The target is a DUF2267 domain-containing protein from Gammaproteobacteria.

Target sequence: MQTEEFINRVEQAGISDRTVATNVSFATIEALCLHLPQEEIRQMTSQLPSELSQAALKGGQQQTGEADSKVELEDFYTEVATRADMSADDVREPVRVVINTFKKAVTTGEFVDVTFELPADINTLLAS

Starting minibinder sequence: NNETPPEEELLSIFLEVLIQHDDEVKKELNKIKSFKDRKELRAKFAPILGAIAYKEFIKRRNQ

In silico complex, binder last:
Amino acid sequence: MQTEEFINRVEQAGISDRTVATNVSFATIEALCLHLPQEEIRQMTSQLPSELSQAALKGGQQQTGEADSKVELEDFYTEVATRADMSADDVREPVRVVINTFKKAVTTGEFVDVTFELPADINTLLAS
Amino acid sequence: NNETPPEEELLSIFLEVLIQHDDEVKKELNKIKSFKDRKELRAKFAPILGAIAYKEFIKRRNQ
């Protein structure tokens, strides 16, 4: 799948403003990769369109090496909001739409692999 | 009708089960430094959690 098709699916799923759909798509993928092992990020990028793969790698490069055991869902929304230049309240629904599009864009095996490595609070978003 | 497809519902229930067992799963995964060995352990957890999810899936469908 190409980046344009990913963004088309995000728009069709409920984000009518294409600028918002694009910004939140990149910000969400970037923020997810703050919380994944580098090896998992590499596996994930093999299944993403090239520009979204660049966002994933950018997120991986932002990791500080600190333990990530207590990331709450509100922290994740803030991480996305900062990267999308939006308020945390405004990203809540767009993030959910992007996550559902991501779930359909990768294999079920890769999605499950990602969920094993993510903090539980972020996984509550992926389960919805 | 607008019901979720069965495979999507089962995946959603699998994630609920994974979240419910997060402390146990993370405790075991965090003992392992090798990414290869982590993948092997995840591959052992997945069918166990999947069996729990499948029983719940059948239960919901029989209501």
């Amino acid at each position: 799948m190409q980046t344009e098709e990913f963004i088309n699916r995000v728009e069709q799923a409920g984000i009518s403003d294409r600028t918002v759909a694009t910004n939140v798509s990149f910000a969400t993928i970037e923020a997810l990769c703050l919380h994944l092992p580098q090896e998992e990020i590499r596996q994930m990028t093999s299944q993403l369109p090239s520009e979204l793969s660049q966002a994933a790698l950018k997120g991986g490069q932002q990791q500080t090496g600190e333990a990530d055991s207590k990331v709450e869902l509100e922290d994740f929304y803030t991480e996305v909001a900062t990267r999308a230049d939006m308020s945390a309240d405004d990203v809540r629904e767009p993030v959910r739409v992007v996550i559902n599009t991501f779930k359909k864009a990768v294999t079920t095996g890769e999605f499950v692999d990602v969920t094993f490595e993510l903090p539980a609070d972020i996984n509550t978003l992926l389960a919805s | 009708n607008n019901e979720t497809p069965p495979e999507e519902e089962l995946l959603s229930i699998f994630l609920e089960v994974l979240i419910q067992h997060d402390d146990e799963v993370k405790k075991e995964l965090n003992k392992i430094k090798s990414f290869k060995d982590r993948k092997e352990l995840r591959a052992k957890f997945a069918p166990i959690l999947g069996a729990i999810a499948y029983k719940e899936f059948i239960k919901r469908r029989n209501q």

None of these binders has been made or assayed; all structures and binding effects are computed predictions.

The first round makes p.Val25Leu in helix 1 of the binder, where valine rests against the target's Phe116. Compared with the starting design, which serves as the parent, the edit produces about equivalent predicted binding. Leucine only grazes Phe116, and the binder's Phe14 loses its contact with that ring. The extra carbon seems to add no useful packing, and the parent is retained.

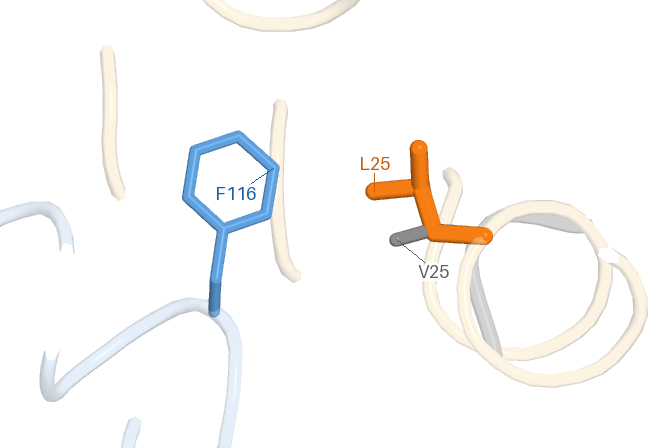
The binder edit p.Val25Leu beside target Phe116, with the old side chain in gray, the new one in orange and the target residue in blue. Dashes in these pictures mark polar contacts in a single prediction; the discussion ignores those that don't recur across predictions.

In helix 2, the binder's Arg42 forms salt bridges with target Glu40, Asp113 and Glu117, and lies against Asp113 and Phe116. What is modeled here is p.Arg42Ile, and it appears to impair binding severely. The variant cannot be placed reliably on the target. A short hydrocarbon side chain probably leaves this cluster of carboxylates without a countercharge.

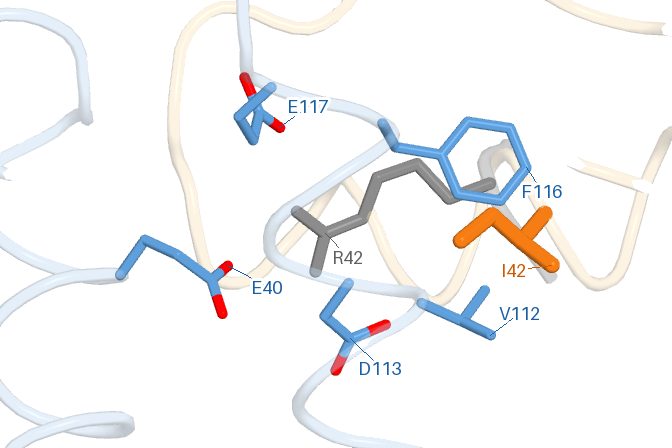
The p.Arg42Ile variant laid onto the parent's pose, with target Glu40, Asp113, Phe116 and Glu117.

The binder's Leu18, in helix 1, sits against target Thr115 and Phe116. What p.Leu18Gly is predicted to produce is much weaker binding. No dependable bound arrangement emerges. Glycine both removes the nonpolar side chain and makes a helix more flexible, and either effect could contribute.

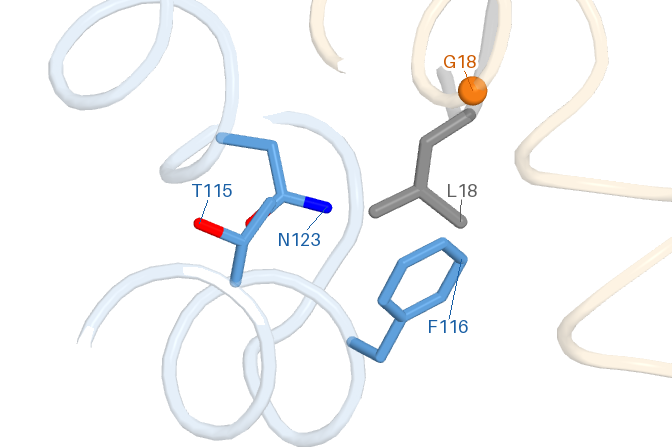
The site of p.Leu18Gly, with target Thr115, Phe116 and Asn123.

The next round makes p.Phe14Met in helix 1, replacing a ring that touches target Val112 and Phe116. Set against the parent, this edit produces looser predicted binding. Methionine keeps only a glancing contact with Val112. Elsewhere, binder Glu7 gains a hydrogen bond to target Thr108, and binder Arg38 settles against target Glu117. These gains apparently do not make up for trading a broad, rigid ring for a slender, flexible chain.

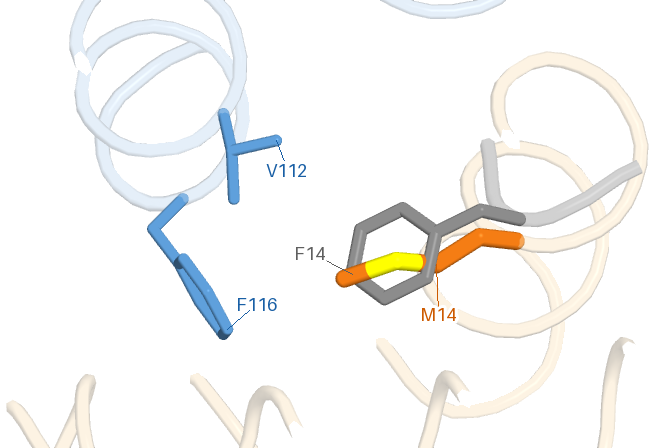
The edit p.Phe14Met beside target Val112 and Phe116.

Asp22, in the binder's helix 1, touches target Ala120. The edit modeled in this case is p.Asp22Glu, and it appears to weaken binding greatly. Glutamate still touches Ala120, and binder Lys26 gains a hydrogen bond to the backbone of target Phe116, so the contacts do not explain the loss. Since the charge is unchanged, side-chain length or local geometry may matter.

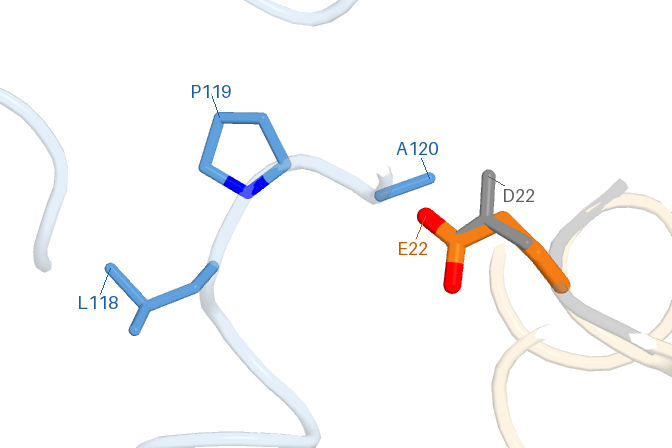
The edit p.Asp22Glu near target Leu118, Pro119 and Ala120.

Earlier in the same helix, binder Leu11 meets target Lys103 and Phe111. What p.Leu11Tyr produces in the model is weaker binding. Tyrosine keeps both partners and also reaches target Thr108. Binder Lys26 gains a hydrogen bond to the target backbone at Phe116, while binder Ser12 loses its own at Ala127. The bulkier ring may shift the helix away from its preferred seating.

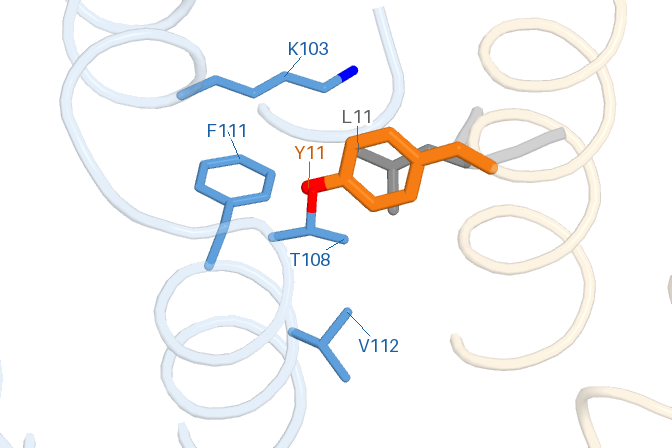
The edit p.Leu11Tyr among target Lys103, Thr108, Phe111 and Val112.

The edit p.Arg38Asn replaces a helix 2 residue that forms a salt bridge with target Glu117. Compared with the parent, it produces far looser computed binding. The prediction settles on no trustworthy complex. Asparagine is neutral and much shorter than arginine, so loss of the ion pair is the likely cause.

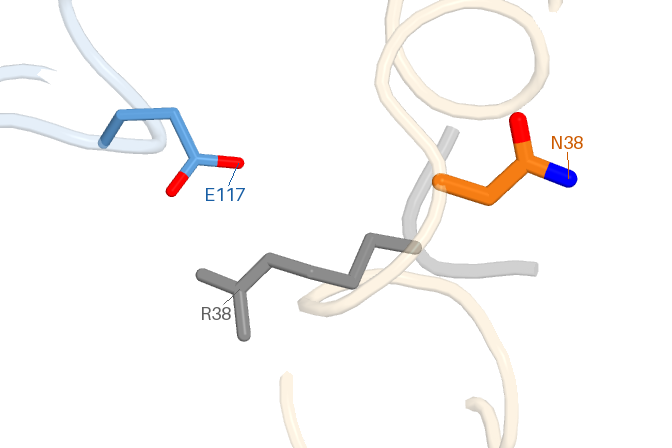
The p.Arg38Asn variant superimposed on the parent's pose, with target Glu117.

The binder's Phe35, in helix 2, lies across target Glu39, Glu40 and Gln43. This round models p.Phe35Glu, which appears to impair binding. The new glutamate touches Glu39 and brings its negative charge close to Glu40, while binder Lys26 gains a hydrogen bond to the backbone of target Phe116. Repulsion from Glu40, a partner of binder Arg42, may account for the decline.

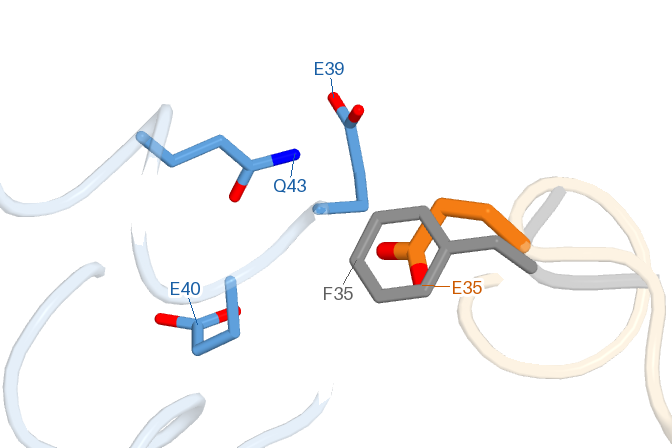
The edit p.Phe35Glu facing target Glu39, Glu40 and Gln43.

With p.Phe35Asp, the same binder ring over target Glu39, Glu40 and Gln43 gives way to a shorter acid. What this produces is essentially unaltered predicted binding, and the parent stays. Aspartate touches Glu39, placing like charges close together. Binder Lys39 loses its hydrogen bond to target Gln43, and binder Lys26 gains one to the backbone of target Phe116. The contacts do not readily explain this tolerance, though a negative charge may cost less beside Glu39 than beside Glu40.

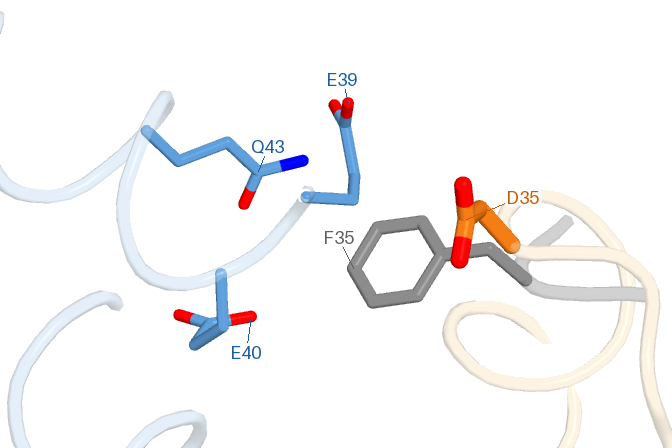
The edit p.Phe35Asp facing target Glu39, Glu40 and Gln43.

One turn along helix 2, binder Lys39 donates a hydrogen bond to target Gln43. Relative to the parent, p.Lys39Tyr produces looser modeled binding. Tyrosine gives up that bond and merely brushes target Asp113, while binder Arg42 gains packing against target Glu117. Because the same bond disappears without evident cost in the preceding round, the loss of positive charge near an acidic surface may be the better explanation.

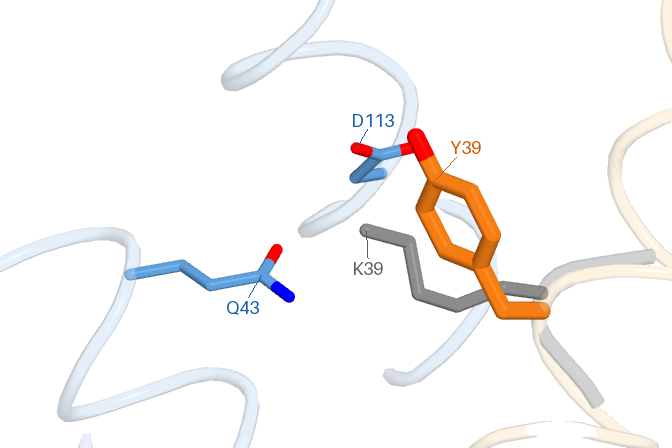
The site of p.Lys39Tyr, with target Gln43 and Asp113.

Back in helix 1, binder Phe14 covers target Val112 and Phe116. What is modeled now is p.Phe14Ala, and it appears to damage binding severely. No reliable docking is found. Together with the methionine result, this suggests that the site depends on nonpolar coverage, which methionine supplies in part and a methyl group hardly at all.

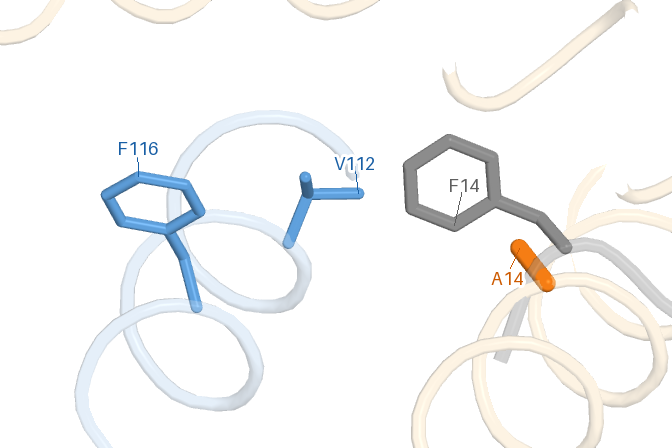
The edit p.Phe14Ala beside target Val112 and Phe116.

The edit p.Lys39Asn puts a small amide in place of the binder lysine that bonds to target Gln43. What it is expected to produce is much weaker binding. Asparagine scarcely reaches Gln43, although binder Lys26 gains a hydrogen bond to the backbone of target Phe116. Polarity alone seems insufficient here. Both replacements remove a flexible cation, but the contacts leave unclear why asparagine costs more than tyrosine.

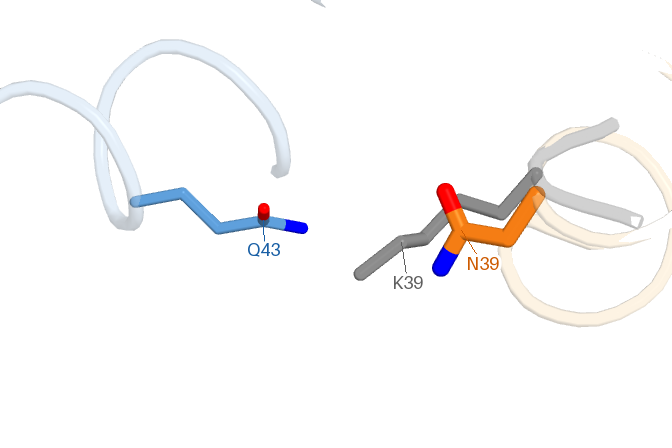
The site of p.Lys39Asn, with target Gln43.

The binder's Leu15, in helix 1, nestles among target Phe111, Thr115, Leu126 and Ala127. When compared with the parent, p.Leu15Tyr produces far looser predicted binding. The variant has no well-defined position on the target. This largely nonpolar pocket probably lacks room for a long, rigid ring tipped with a hydroxyl.

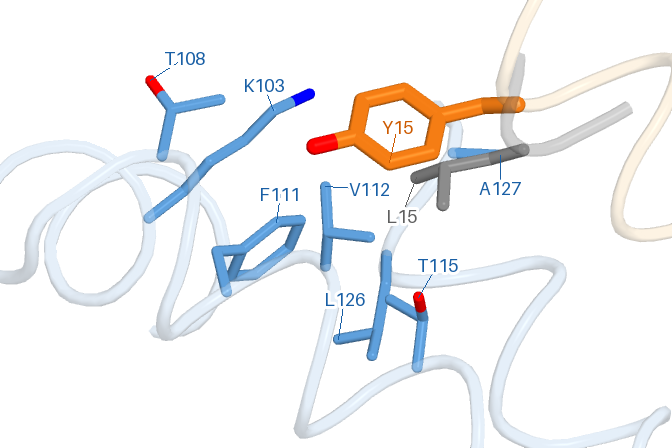
The edit p.Leu15Tyr among target residues including Phe111, Thr115, Leu126 and Ala127.

This round returns to binder Phe35 and its contacts with target Glu39, Glu40 and Gln43. The modeled edit is p.Phe35Trp, and it appears to enhance binding. Tryptophan spreads over target Pro37, Glu39, Glu40 and Glu117 and forms a hydrogen bond with Gln43. The indole likely suits this polar surface by offering a wide face and an NH donor without adding negative charge. The variant becomes the parent.

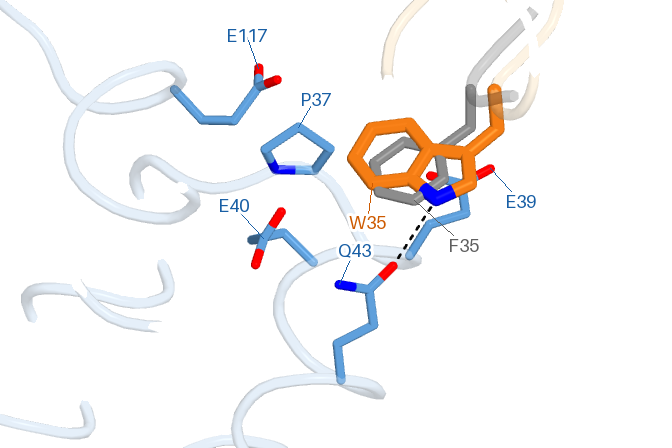
The edit p.Phe35Trp with target Pro37, Glu39, Glu40, Gln43 and Glu117.

The edit p.Trp35Tyr exchanges that indole, which spans target Pro37, Glu39, Glu40 and Glu117 and bonds to Gln43, for a phenol. What it produces, by computation, is weaker binding. Tyrosine lies against Glu39, Glu40 and Gln43 and hydrogen bonds to Glu40 and Gln43, but it misses Pro37 and Glu117. The reach of the larger ring seems to be worth more than added hydrogen bonding, and Trp35 is kept.

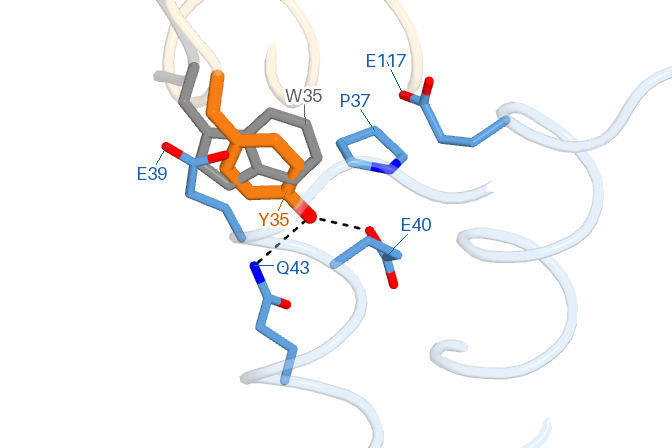
The edit p.Trp35Tyr with target Pro37, Glu39, Glu40, Gln43 and Glu117.

In helix 1, p.Asp22His changes the binder residue that touches target Ala120. Against the parent, it produces looser predicted binding. Histidine contacts target Pro119 as well as Ala120. Binder Lys26 moves its hydrogen bond from the backbone of target Leu118 to that of Glu117, against which it also packs. That rearrangement, or the loss of aspartate's compact shape, may outweigh the added contact.

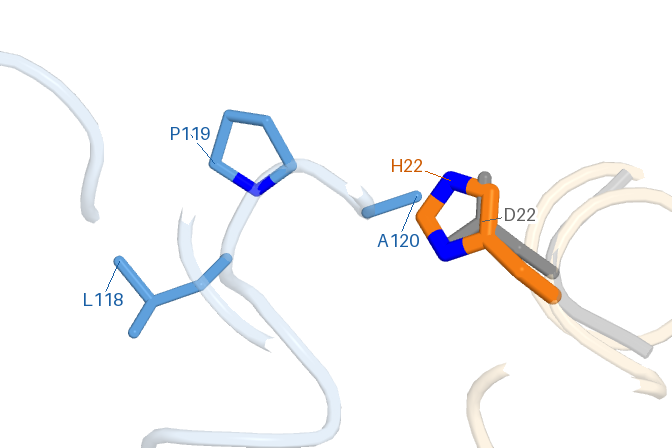
The edit p.Asp22His near target Leu118, Pro119 and Ala120.

The binder's Arg42 pairs with target Glu40, Asp113 and Glu117 and leans on Phe116. What is modeled in this round is p.Arg42Lys, and it appears to leave binding largely unaffected. Lysine loses Asp113 but preserves the other salt bridges and the Phe116 contact. Binder Leu29 and Trp35 gain packing against target Phe116 and Gln43, respectively. The contrast with isoleucine suggests that a positive charge on a long stem is the main requirement. The parent keeps Arg42.

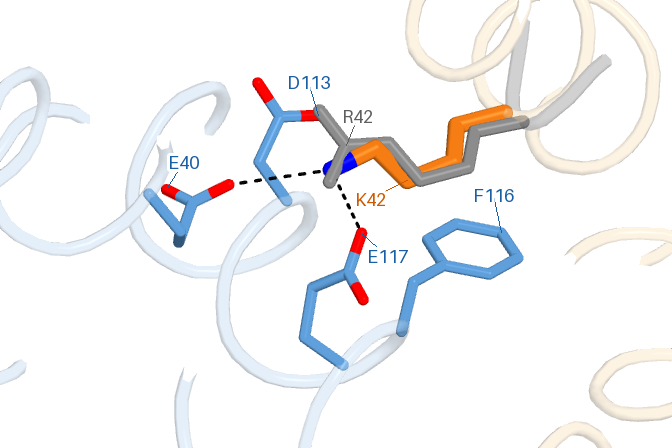
The edit p.Arg42Lys among target Glu40, Asp113, Phe116 and Glu117.

With p.Asp22Leu, a nonpolar side chain replaces the binder's aspartate beside target Ala120. What this is predicted to produce is much weaker binding. Leucine still touches Ala120, and binder Lys26 gains a hydrogen bond to the backbone of target Glu117. However, binder Phe14 parts from target Phe116, and binder Leu15 from target Leu126. Every replacement tried here keeps the Ala120 contact yet fares worse, so aspartate may serve mainly to support the local geometry of helix 1.

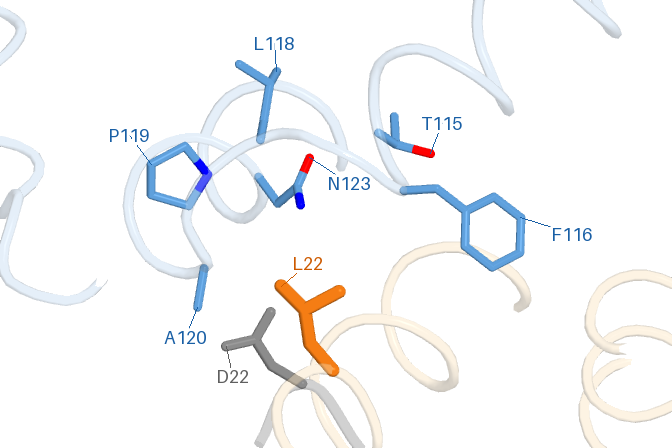
The site of p.Asp22Leu, with target residues including Phe116, Leu118, Pro119 and Ala120.

The edit p.Leu15Ile moves the branch point of the binder side chain lodged among target Phe111, Thr115, Leu126 and Ala127. Compared with the parent, it produces tighter predicted binding. Isoleucine gives up Phe111, reaches target Asn123 and keeps the remaining partners. With size and hydrophobicity nearly unchanged, a better match of shape is the likely reason. The edit is carried forward.

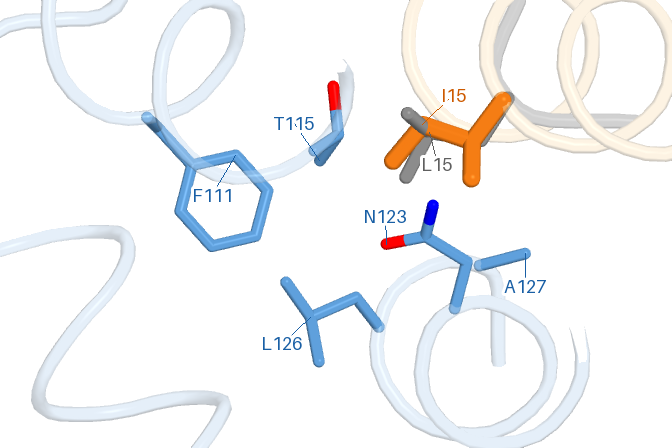
The edit p.Leu15Ile among target Phe111, Thr115, Asn123, Leu126 and Ala127.

The best design overall carries p.Leu15Ile/p.Phe35Trp. Its interface is modeled with confidence, and it is predicted to bind far better than the starting design.

Final minibinder sequence: NNETPPEEELLSIFIEVLIQHDDEVKKELNKIKSWKDRKELRAKFAPILGAIAYKEFIKRRNQ

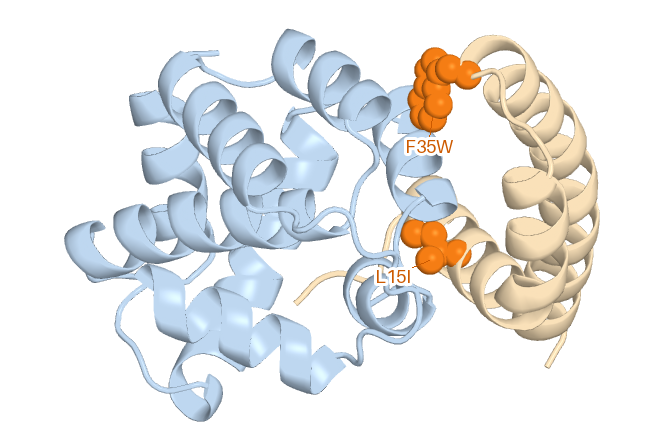
The whole final complex, with the target in pale blue, the binder in pale orange and the binder's Ile15 and Trp35 side chains as orange spheres.

The predictions favor a binder that surrounds the target's Phe116 and covers the neighboring surface with well-fitted nonpolar side chains. On helix 1, that means a phenyl ring at position 14, leucine at 11 and 18, and a branched aliphatic residue at 15, with isoleucine the best of those tried. Position 25 accepts valine or leucine, while position 22 prefers aspartate for reasons the contacts leave open. The binder's Phe45, Ala46 and Leu49 also meet target Phe116, but no edit tests their contribution.

On helix 2, the predictions favor long, positively charged side chains facing the target's Glu40, Gln43, Asp113 and Glu117: arginine at 38, lysine at 39, and either at 42. Position 35 does best with tryptophan, which combines broad packing with a hydrogen bond to target Gln43. The changes to avoid in the binder are trimming Phe14 or Leu18, placing tyrosine at 11 or 15, enlarging Asp22, putting glutamate at 35, and removing the positive charge at 38, 39 or 42.